Fitting an antibody to a helical WXG100 surface

A helical surface that mixes acids, bases and small side chains poses a chemical problem: a binder must replace the water around its polar groups while finding enough nonpolar surface to rest on. Here that surface belongs to a WXG100 family type VII secretion target from Dermabacter, and the binder is an antibody Fv. All structures and binding effects are computed rather than measured, and may be mistaken.

Target sequence: MMKGMDPGSVETMAGELESLAVSLRDTGSNAVNMVQSLEWAGEDRENFLAQLGTLAHAGDDNAARLGLLAENARGQVAEQRAASSAG

Starting antibody: VH: QVQLVQSGAEVKKPGASVKVSCKASGYTFRVYYMHWVRQAPGQGLEWMGNIFPSSGNTNYAEKFKNRVTMTRDTSISTAYMELSRLRSDDTAVYYCARNYASYRLDYWGQGTLVTVSS VL: DIVMTQSPLSLPVTPGEPASISCRSSQNLADINGNTYLEWYLQKPGQSPQLLIYKVSNRASGVPDRFSGSGSGTDFTLKISRVEAEDVGVYYCFQDTYVPFTFGQGTKVEIK

A model of the two together, with the target as the first chain:
């Protein structure tokens, strides 16, 4: 896929992937922060926070995958530019 | 490549505050959690907390909750950890560490020695 | 807070021989989906810590295959099949299943 796209389009896609990664982590972070700010105590609160923690881990893993794809895409553009400049 | 470069060593008196910086490069700063971990001389590692740079949301270990403030400036890709009301047992090397995924700490700063003495 | 207890705290080794480090948690580290977020870090003398193992048994990039992690629930083990001189340092287990995240007290591995 990347070898069929111009460098400018690849850079734009990488930026969008990073924005999606931020959104996944912001959602998890905001959800945990909201529950932590409530006047709520006891075992039910701790169980609910544990479930949010599980979702936050899943979101964090998916955000990392998006970030890696963006990083790889930018690496291919940098390689193309270096090869063109050397050539 | 990914680098985390921390501010230099500090000497403080009891009761003062210290603010350690951690400048990130080689990756998109706002996308990854930053963690702070300390190590007293001859002792083990102790997790202090983390911050998500995009939102500024933090999680603190209970031990530090009332004395630590973690912040960031995304325009210069820099995280900060401030510890107040210092006492001699706060003498330690303070590390920042990048969270890759599921809080895997894959890159660490070089550490900042903070010495608290009268 | 989840307490992580390592044993032994000091581990003198002979190069070429195996080594094993135990880490026990005060609570089960599996989340509701069965994922266990248990890592191992090595801090070589004078250096910052480095990640060796994540999610119990996965080697981080560049970590030699002589390092392996295993375990579940509350009991976890790091093994070095054949210790080399560059493996000296302090090994820490770390749990990040539940906030606040916590380290074990460390196991110092040194050549005897």
């Amino acid at each position: 896929m990347m070898k069929g796209m111009d460098p400018g389009s690849v850079e734009t896609m990488a930026g969008e992937l990073e924005s999606l990664a931020v959104s996944l982590r912001d959602t998890g972070s905001n959800a945990v922060n909201m529950v932590q700010s409530l006047e709520w105590a006891g075992e039910d609160r701790e169980n609910f926070l544990a479930q949010l923690g599980t979702l936050a881990h899943a979101g964090d893993d998916n955000a990392a995958r998006l970030g890696l794809l963006a990083e790889n895409a930018r690496g291919q553009v940098a390689e193309q530019r270096a090869a063109s400049s050397a050539g | 490549q990914v680098q985390l470069v921390q501010s230099g060593a500090e000497v403080k008196k009891p009761g003062a505050s210290v603010k350690v910086s951690c400048k990130a490069s080689g990756y998109t700063f706002r996308v990854y959690y930053m963690h702070w971990v300390r190590q007293a001389p001859g002792q083990g590692l102790e997790w202090m907390g983390n911050i998500f740079p995009s939102s500024g949301n933090t999680n603190y270990a209970e031990k530090f909750k009332n004395r630590v403030t973690m912040t960031r400036d995304t325009s210069i890709s820099t995280a900060y950890m401030e510890l107040s009301r210092l006492r001699s047992d706060d003498t330690a090397v303070y590390y920042c560490a990048r969270n890759y995924a599921s809080y895997r700490l894959d890159y660490w700063g070089q550490g900042t020695l903070v010495t608290v003495s009268s | 807070d989840i307490v992580m207890t390592q044993s032994p705290l000091s581990l003198p080794v002979t190069p070429g021989e195996p080594a094993s480090i135990s880490c026990r948690s005060s609570q089960n580290l599996a989340d509701i989906n069965g994922n266990t977020y248990l890592e191992w870090y090595l801090q070589k003398p004078g250096q910052s810590p480095q990640l060796l193992i994540y999610k119990v048994s996965n080697r981080a990039s560049g970590v030699p295959d002589r390092f392996s992690g295993s375990g579940s629930g509350t009991d976890f083990t790091l093994k070095i099949s054949r210790v080399e001189a560059e493996d000296v340092g302090v090994y820490y287990c770390f749990q990040d299943t539940y906030v606040p995240f916590t380290f074990g007290q460390g196991t110092k591995v040194e050549i005897k």

Numbering is sequential along each chain. Antibody residues are labelled heavy or light, and all others are the target's. Initially, heavy CDR1 and CDR2 lie along the target from Glu18 to Asn33, while heavy CDR3 and the light chain cover Ala50 to Ala64.

The first mutant combines heavy Y33E, S55N and A101G, and it ranks higher than the start. Heavy Ser55 only grazed target Asp26, Ser29 and Asn30, whereas the longer asparagine, both donor and acceptor, hydrogen-bonds to each. Heavy Glu33 gains a salt bridge to Arg25 but sits near the like-charged Asp60, and heavy position 101 remains marginal. All three mutations are kept, their contributions unresolved.

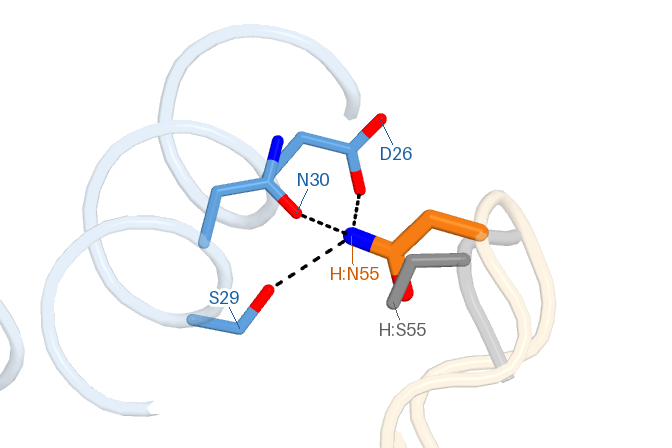
Heavy S55N beside target Asp26, Ser29 and Asn30, with the old side chain gray, the new one orange and target residues blue. Each close-up shows one of several predicted models, with close polar atoms joined by dashes; some don't hold up in repeat predictions, and the text doesn't count them.

With heavy N57T and light D31Y, predicted affinity is far lower. Heavy Asn57 hydrogen-bonded to target Ser29 and Asn30, and light Asp31 to Thr54. Threonine may be too short or tyrosine too bulky, but the mutant has no reliable pose to inspect.

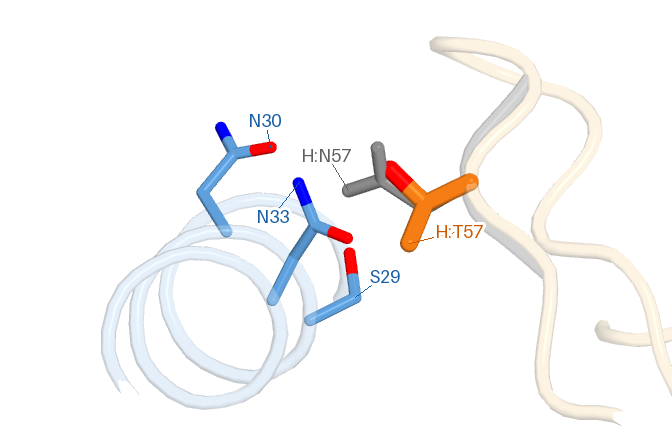
Heavy N57T, overlaid on the earlier pose, with target Ser29, Asn30 and Asn33.

Heavy N99H with Y103I underperforms in silico. Histidine loses the asparagine's hydrogen bond to target Asp60, and isoleucine gives up the tyrosine's packing against His57. Either loss in heavy CDR3 could be responsible.

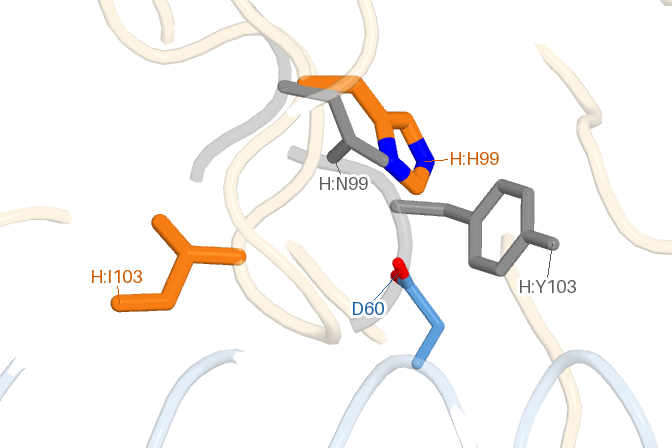
Heavy Y103I and N99H near target Asp60, with the old binder overlaid on the new pose.

Heavy V31R with Y100F ranks lower. Arginine forms salt bridges to target Glu18 and Glu71, and phenylalanine settles against Leu68. However, valine's packing on Val22 disappears, as does the bridge from heavy Glu33 to Arg25. The new ion pairs may not repay the cost of shedding their water.

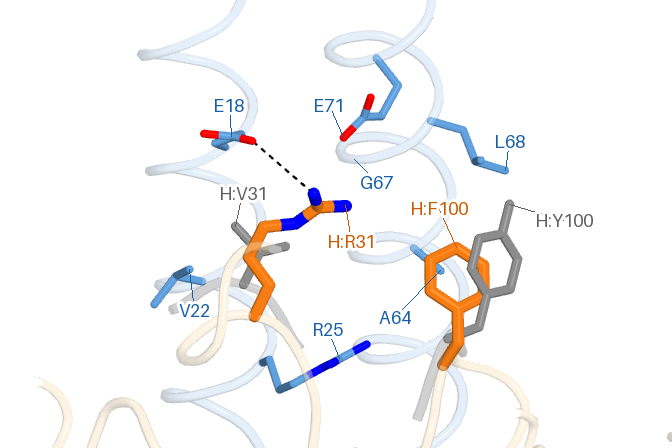
Heavy V31R and Y100F among target Glu18, Val22, Arg25, Leu68 and Glu71.

The combination of heavy F52W, N57R and Y103W is computed to be strongly unfavorable. The original residues met target Ser29, Asn30, Asn33 and His57. Each replacement is larger, so crowding is plausible, though the complex is too uncertain to show it.

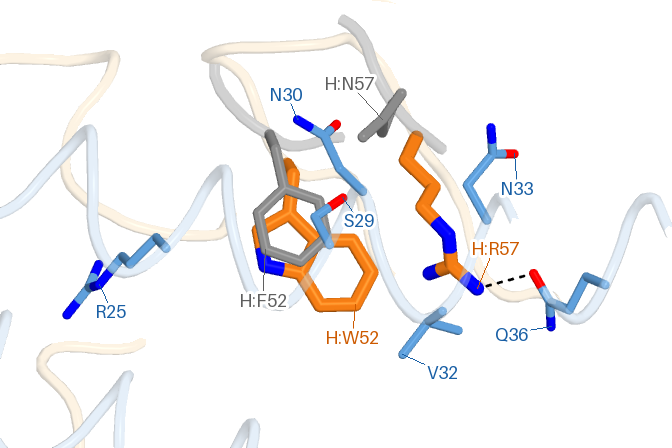
Heavy N57R and F52W with target Arg25, Ser29, Asn30 and Asn33.

Heavy E33R with S102T ranks far lower. The charge reversal gains a salt bridge to target Asp60 but puts a positive charge beside Arg25. Threonine keeps serine's hydrogen bond to Asp61 and loses the backbone bond to Asp60. Heavy Asn55 and Asn57 also lose bonds to Ser29, suggesting that the disturbance spreads into CDR2.

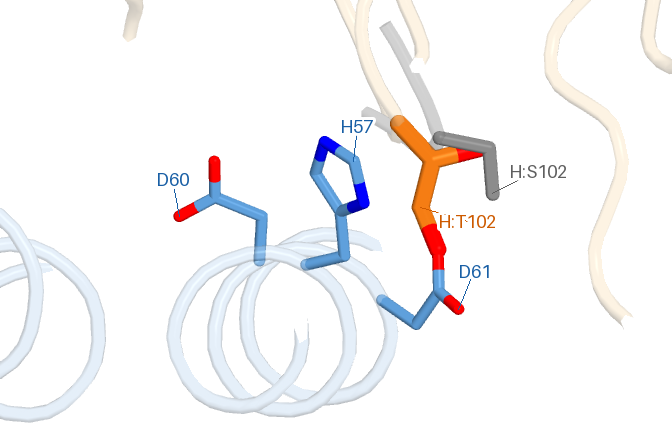
Heavy S102T with target His57, Asp60 and Asp61.

For light A30L with I32S, predicted affinity is higher, and both mutations are carried forward. Light position 30 makes no lasting contact either way, and serine gives up isoleucine's packing on target Gln51. Elsewhere, Asp61 gains a hydrogen bond from light Tyr37 and a salt bridge from light Lys55, while heavy Glu33 loses its bridge to Arg25. The benefit may be indirect, through a reseating of the light chain.

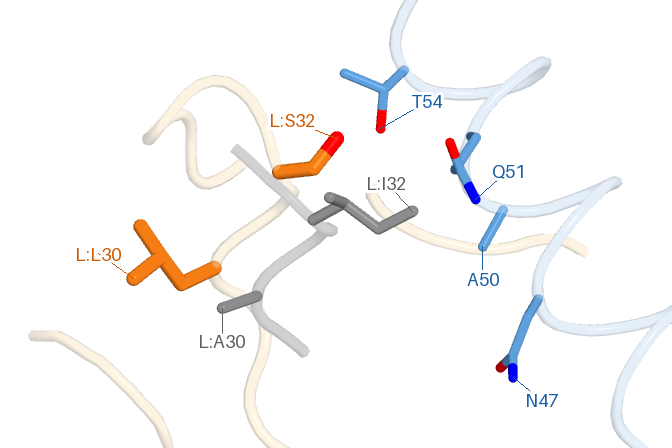
Light I32S and A30L near target Asn47, Ala50, Gln51 and Thr54.

Light Y37S ranks lower than this new best design so far. Tyrosine laid its ring against target His57 and hydrogen-bonded to Asp61. Serine does neither, presumably for lack of reach.

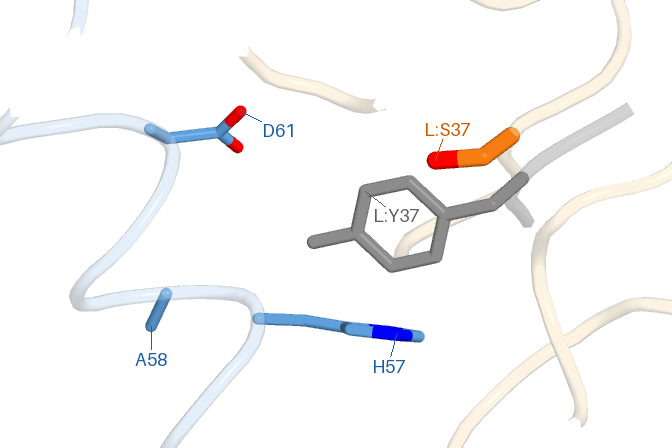
Light Y37S with target His57, Ala58 and Asp61.

Heavy N99Y is computed to be unfavorable. Asparagine at this stage only brushes target Arg25 and Asp60, and tyrosine merely brushes His57. Contacts appear elsewhere, but light Lys55 loses Asp61, so the larger ring may shift the fit.

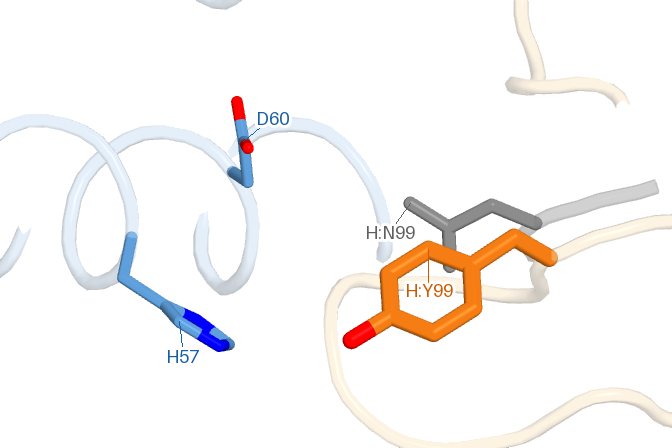
Heavy N99Y near target His57 and Asp60.

Heavy N55R underperforms badly in silico. Arginine still rests on target Asp26 but forms no salt bridge, and the hydrogen bonds to Asp26, Ser29 and Asn30 vanish. Neighboring heavy Asn57 and Asn59 lose contacts too. This single mutation suggests that the amide's geometry matters more here than an opposite charge.

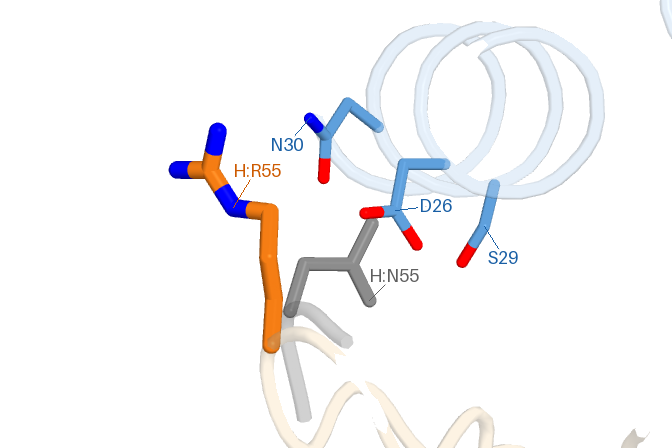
Heavy N55R with target Asp26, Ser29 and Asn30.

After heavy R98E, predicted affinity is much lower. Arginine only skirted target Glu71, and glutamate has no stable partner, so direct contacts explain little. An acid may suit this acidic surface poorly, or unsettle the base of heavy CDR3.

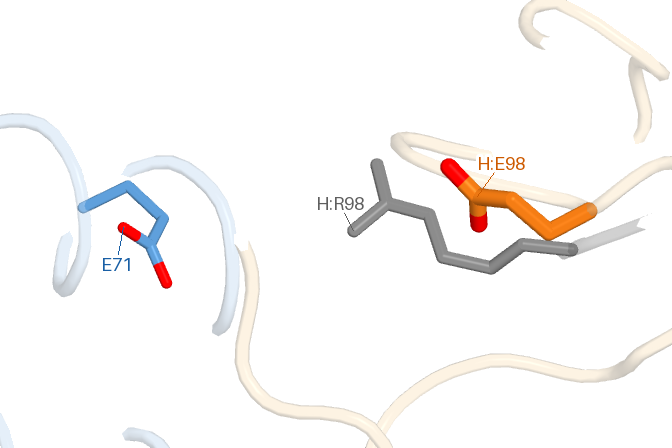
Heavy R98E near target Glu71.

Light Y37W ranks lower. Tryptophan preserves the packing on target His57 but not the hydrogen bond to Asp61, which also loses light Lys55. Together with the serine mutant, this suggests that the position needs tyrosine's hydroxyl held at the end of a ring.

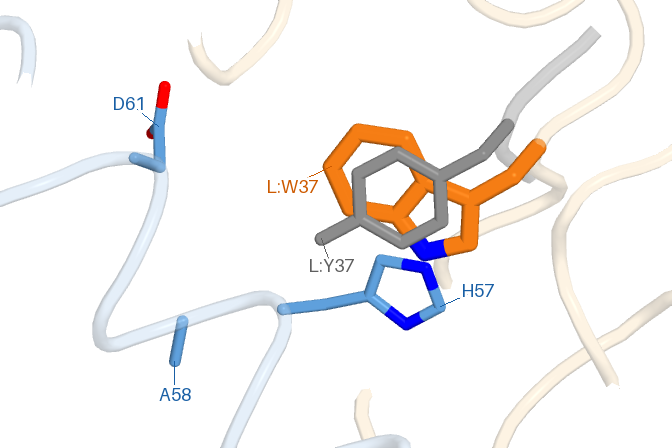
Light Y37W with target His57, Ala58 and Asp61.

Heavy S54E and N57Y, together with light D31Y, are computed to be highly unfavorable. No dependable pose emerges. Glutamate replaces a serine that hydrogen-bonded to target Asp26, inviting repulsion, while the tyrosines replace an amide bonded to Ser29 and Asn30 and an aspartate resting on Thr54. The blame cannot be apportioned.

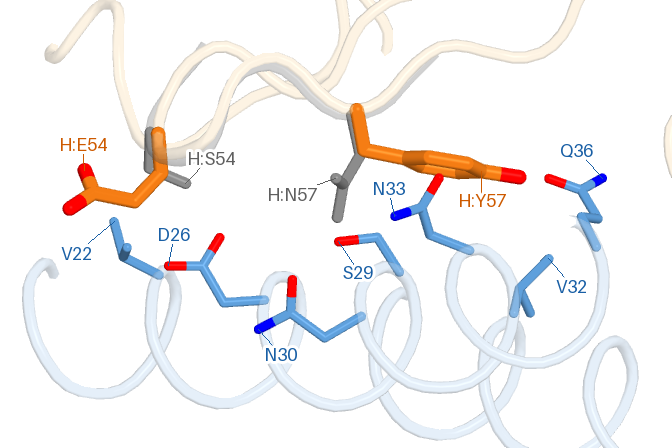
Heavy N57Y and S54E, overlaid on the earlier pose, with target Asp26, Ser29, Asn30 and Asn33.

Light S32L with T97A underperforms in silico. Leucine adds packing on target Gln51 and Thr54, and alanine's backbone bonds to His57. These gains may be outweighed as heavy Asn59 and Ser102 lose hydrogen bonds to Gln36 and Asp61, respectively, and light Tyr98 leaves Ala50.

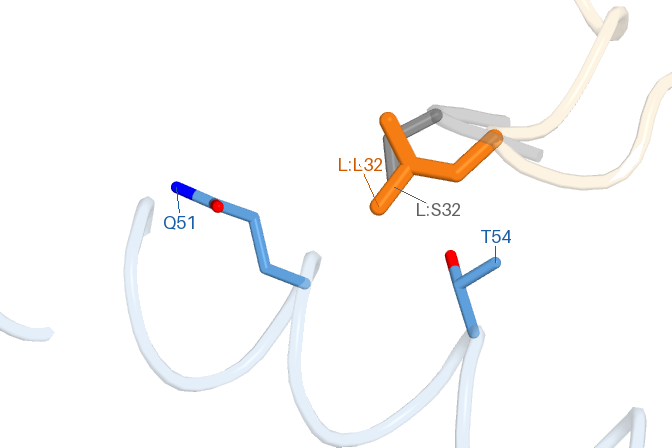
Light S32L beside target Gln51 and Thr54.

Light D96T outperforms the best design so far in silico and is kept. The backbone hydrogen bond to target His57 persists, and light Phe101 now packs against that histidine too. Removing a charge may let light CDR3 close more comfortably around the ring.

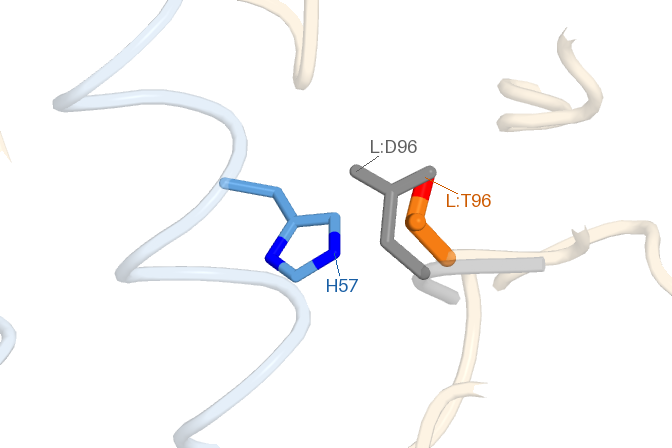
Light D96T beside target His57.

Light T97W, made on that background, ranks far lower. Threonine scarcely met target His57, whereas tryptophan presses against both it and Thr54. Yet light Phe101 comes off His57, light Tyr37 stops packing on Asp61, and heavy Asn59 loses Gln36. The indole seems to displace more useful contacts.

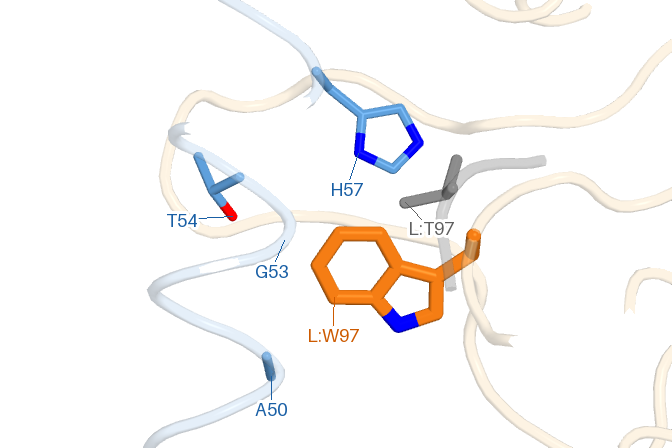
Light T97W with target Ala50, Gly53, Thr54 and His57.

With heavy R104Y and light Y98I, predicted affinity is far lower. Arginine lightly touched target Ala64 and the original tyrosine covered Ala50, but neither replacement holds a contact. Heavy Asn99 also loses its bond to Asp60. Lost packing, lost positive charge or both may be at work.

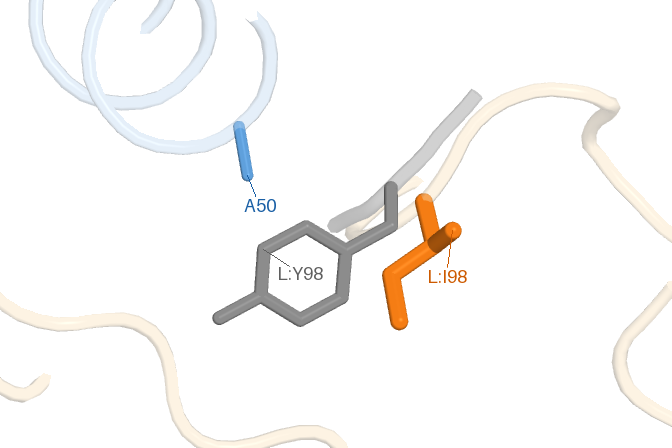
Light Y98I near target Ala50.

The best design overall carries heavy Y33E, S55N and A101G with light A30L, I32S and D96T. It ranks far higher than the start, and its interface is predicted with confidence.

Final antibody: VH: QVQLVQSGAEVKKPGASVKVSCKASGYTFRVYEMHWVRQAPGQGLEWMGNIFPSNGNTNYAEKFKNRVTMTRDTSISTAYMELSRLRSDDTAVYYCARNYGSYRLDYWGQGTLVTVSS VL: DIVMTQSPLSLPVTPGEPASISCRSSQNLLDSNGNTYLEWYLQKPGQSPQLLIYKVSNRASGVPDRFSGSGSGTDFTLKISRVEAEDVGVYYCFQTTYVPFTFGQGTKVEIK

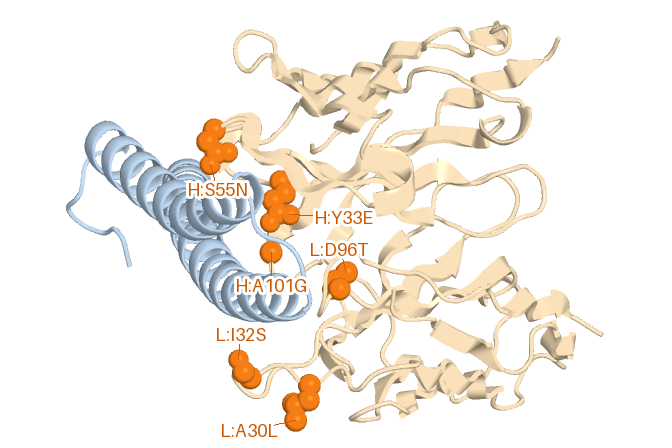
The final complex, with the target pale blue, the antibody pale orange and side chains that differ from the start as orange spheres.

Along target Asp26, Ser29 and Asn30, the predictions favor compact, neutral hydrogen-bonding residues: heavy Ser54, Asn55 and Asn57, with the clearest evidence for heavy Asn55. Around target His57 they favor aromatic packing from heavy Tyr103 and light Tyr37 and Phe101, with threonine preferred to aspartate at light position 96. Target Asp60 and Asp61 take polar partners in heavy Asn99 and Ser102 and light Tyr37 and Lys55. At the edges, heavy Val31 covers Val22 and light Tyr98 covers Ala50.

The predictions disfavor extra bulk at heavy positions 55 and 99 or light positions 37 and 97, shortening light Tyr37, and reversing the charge of heavy Arg98. They also give little reason to chase salt bridges at the expense of existing hydrogen bonds and packing: the one from heavy Glu33 to target Arg25 returns in several lower-ranking mutants and is absent from the best design.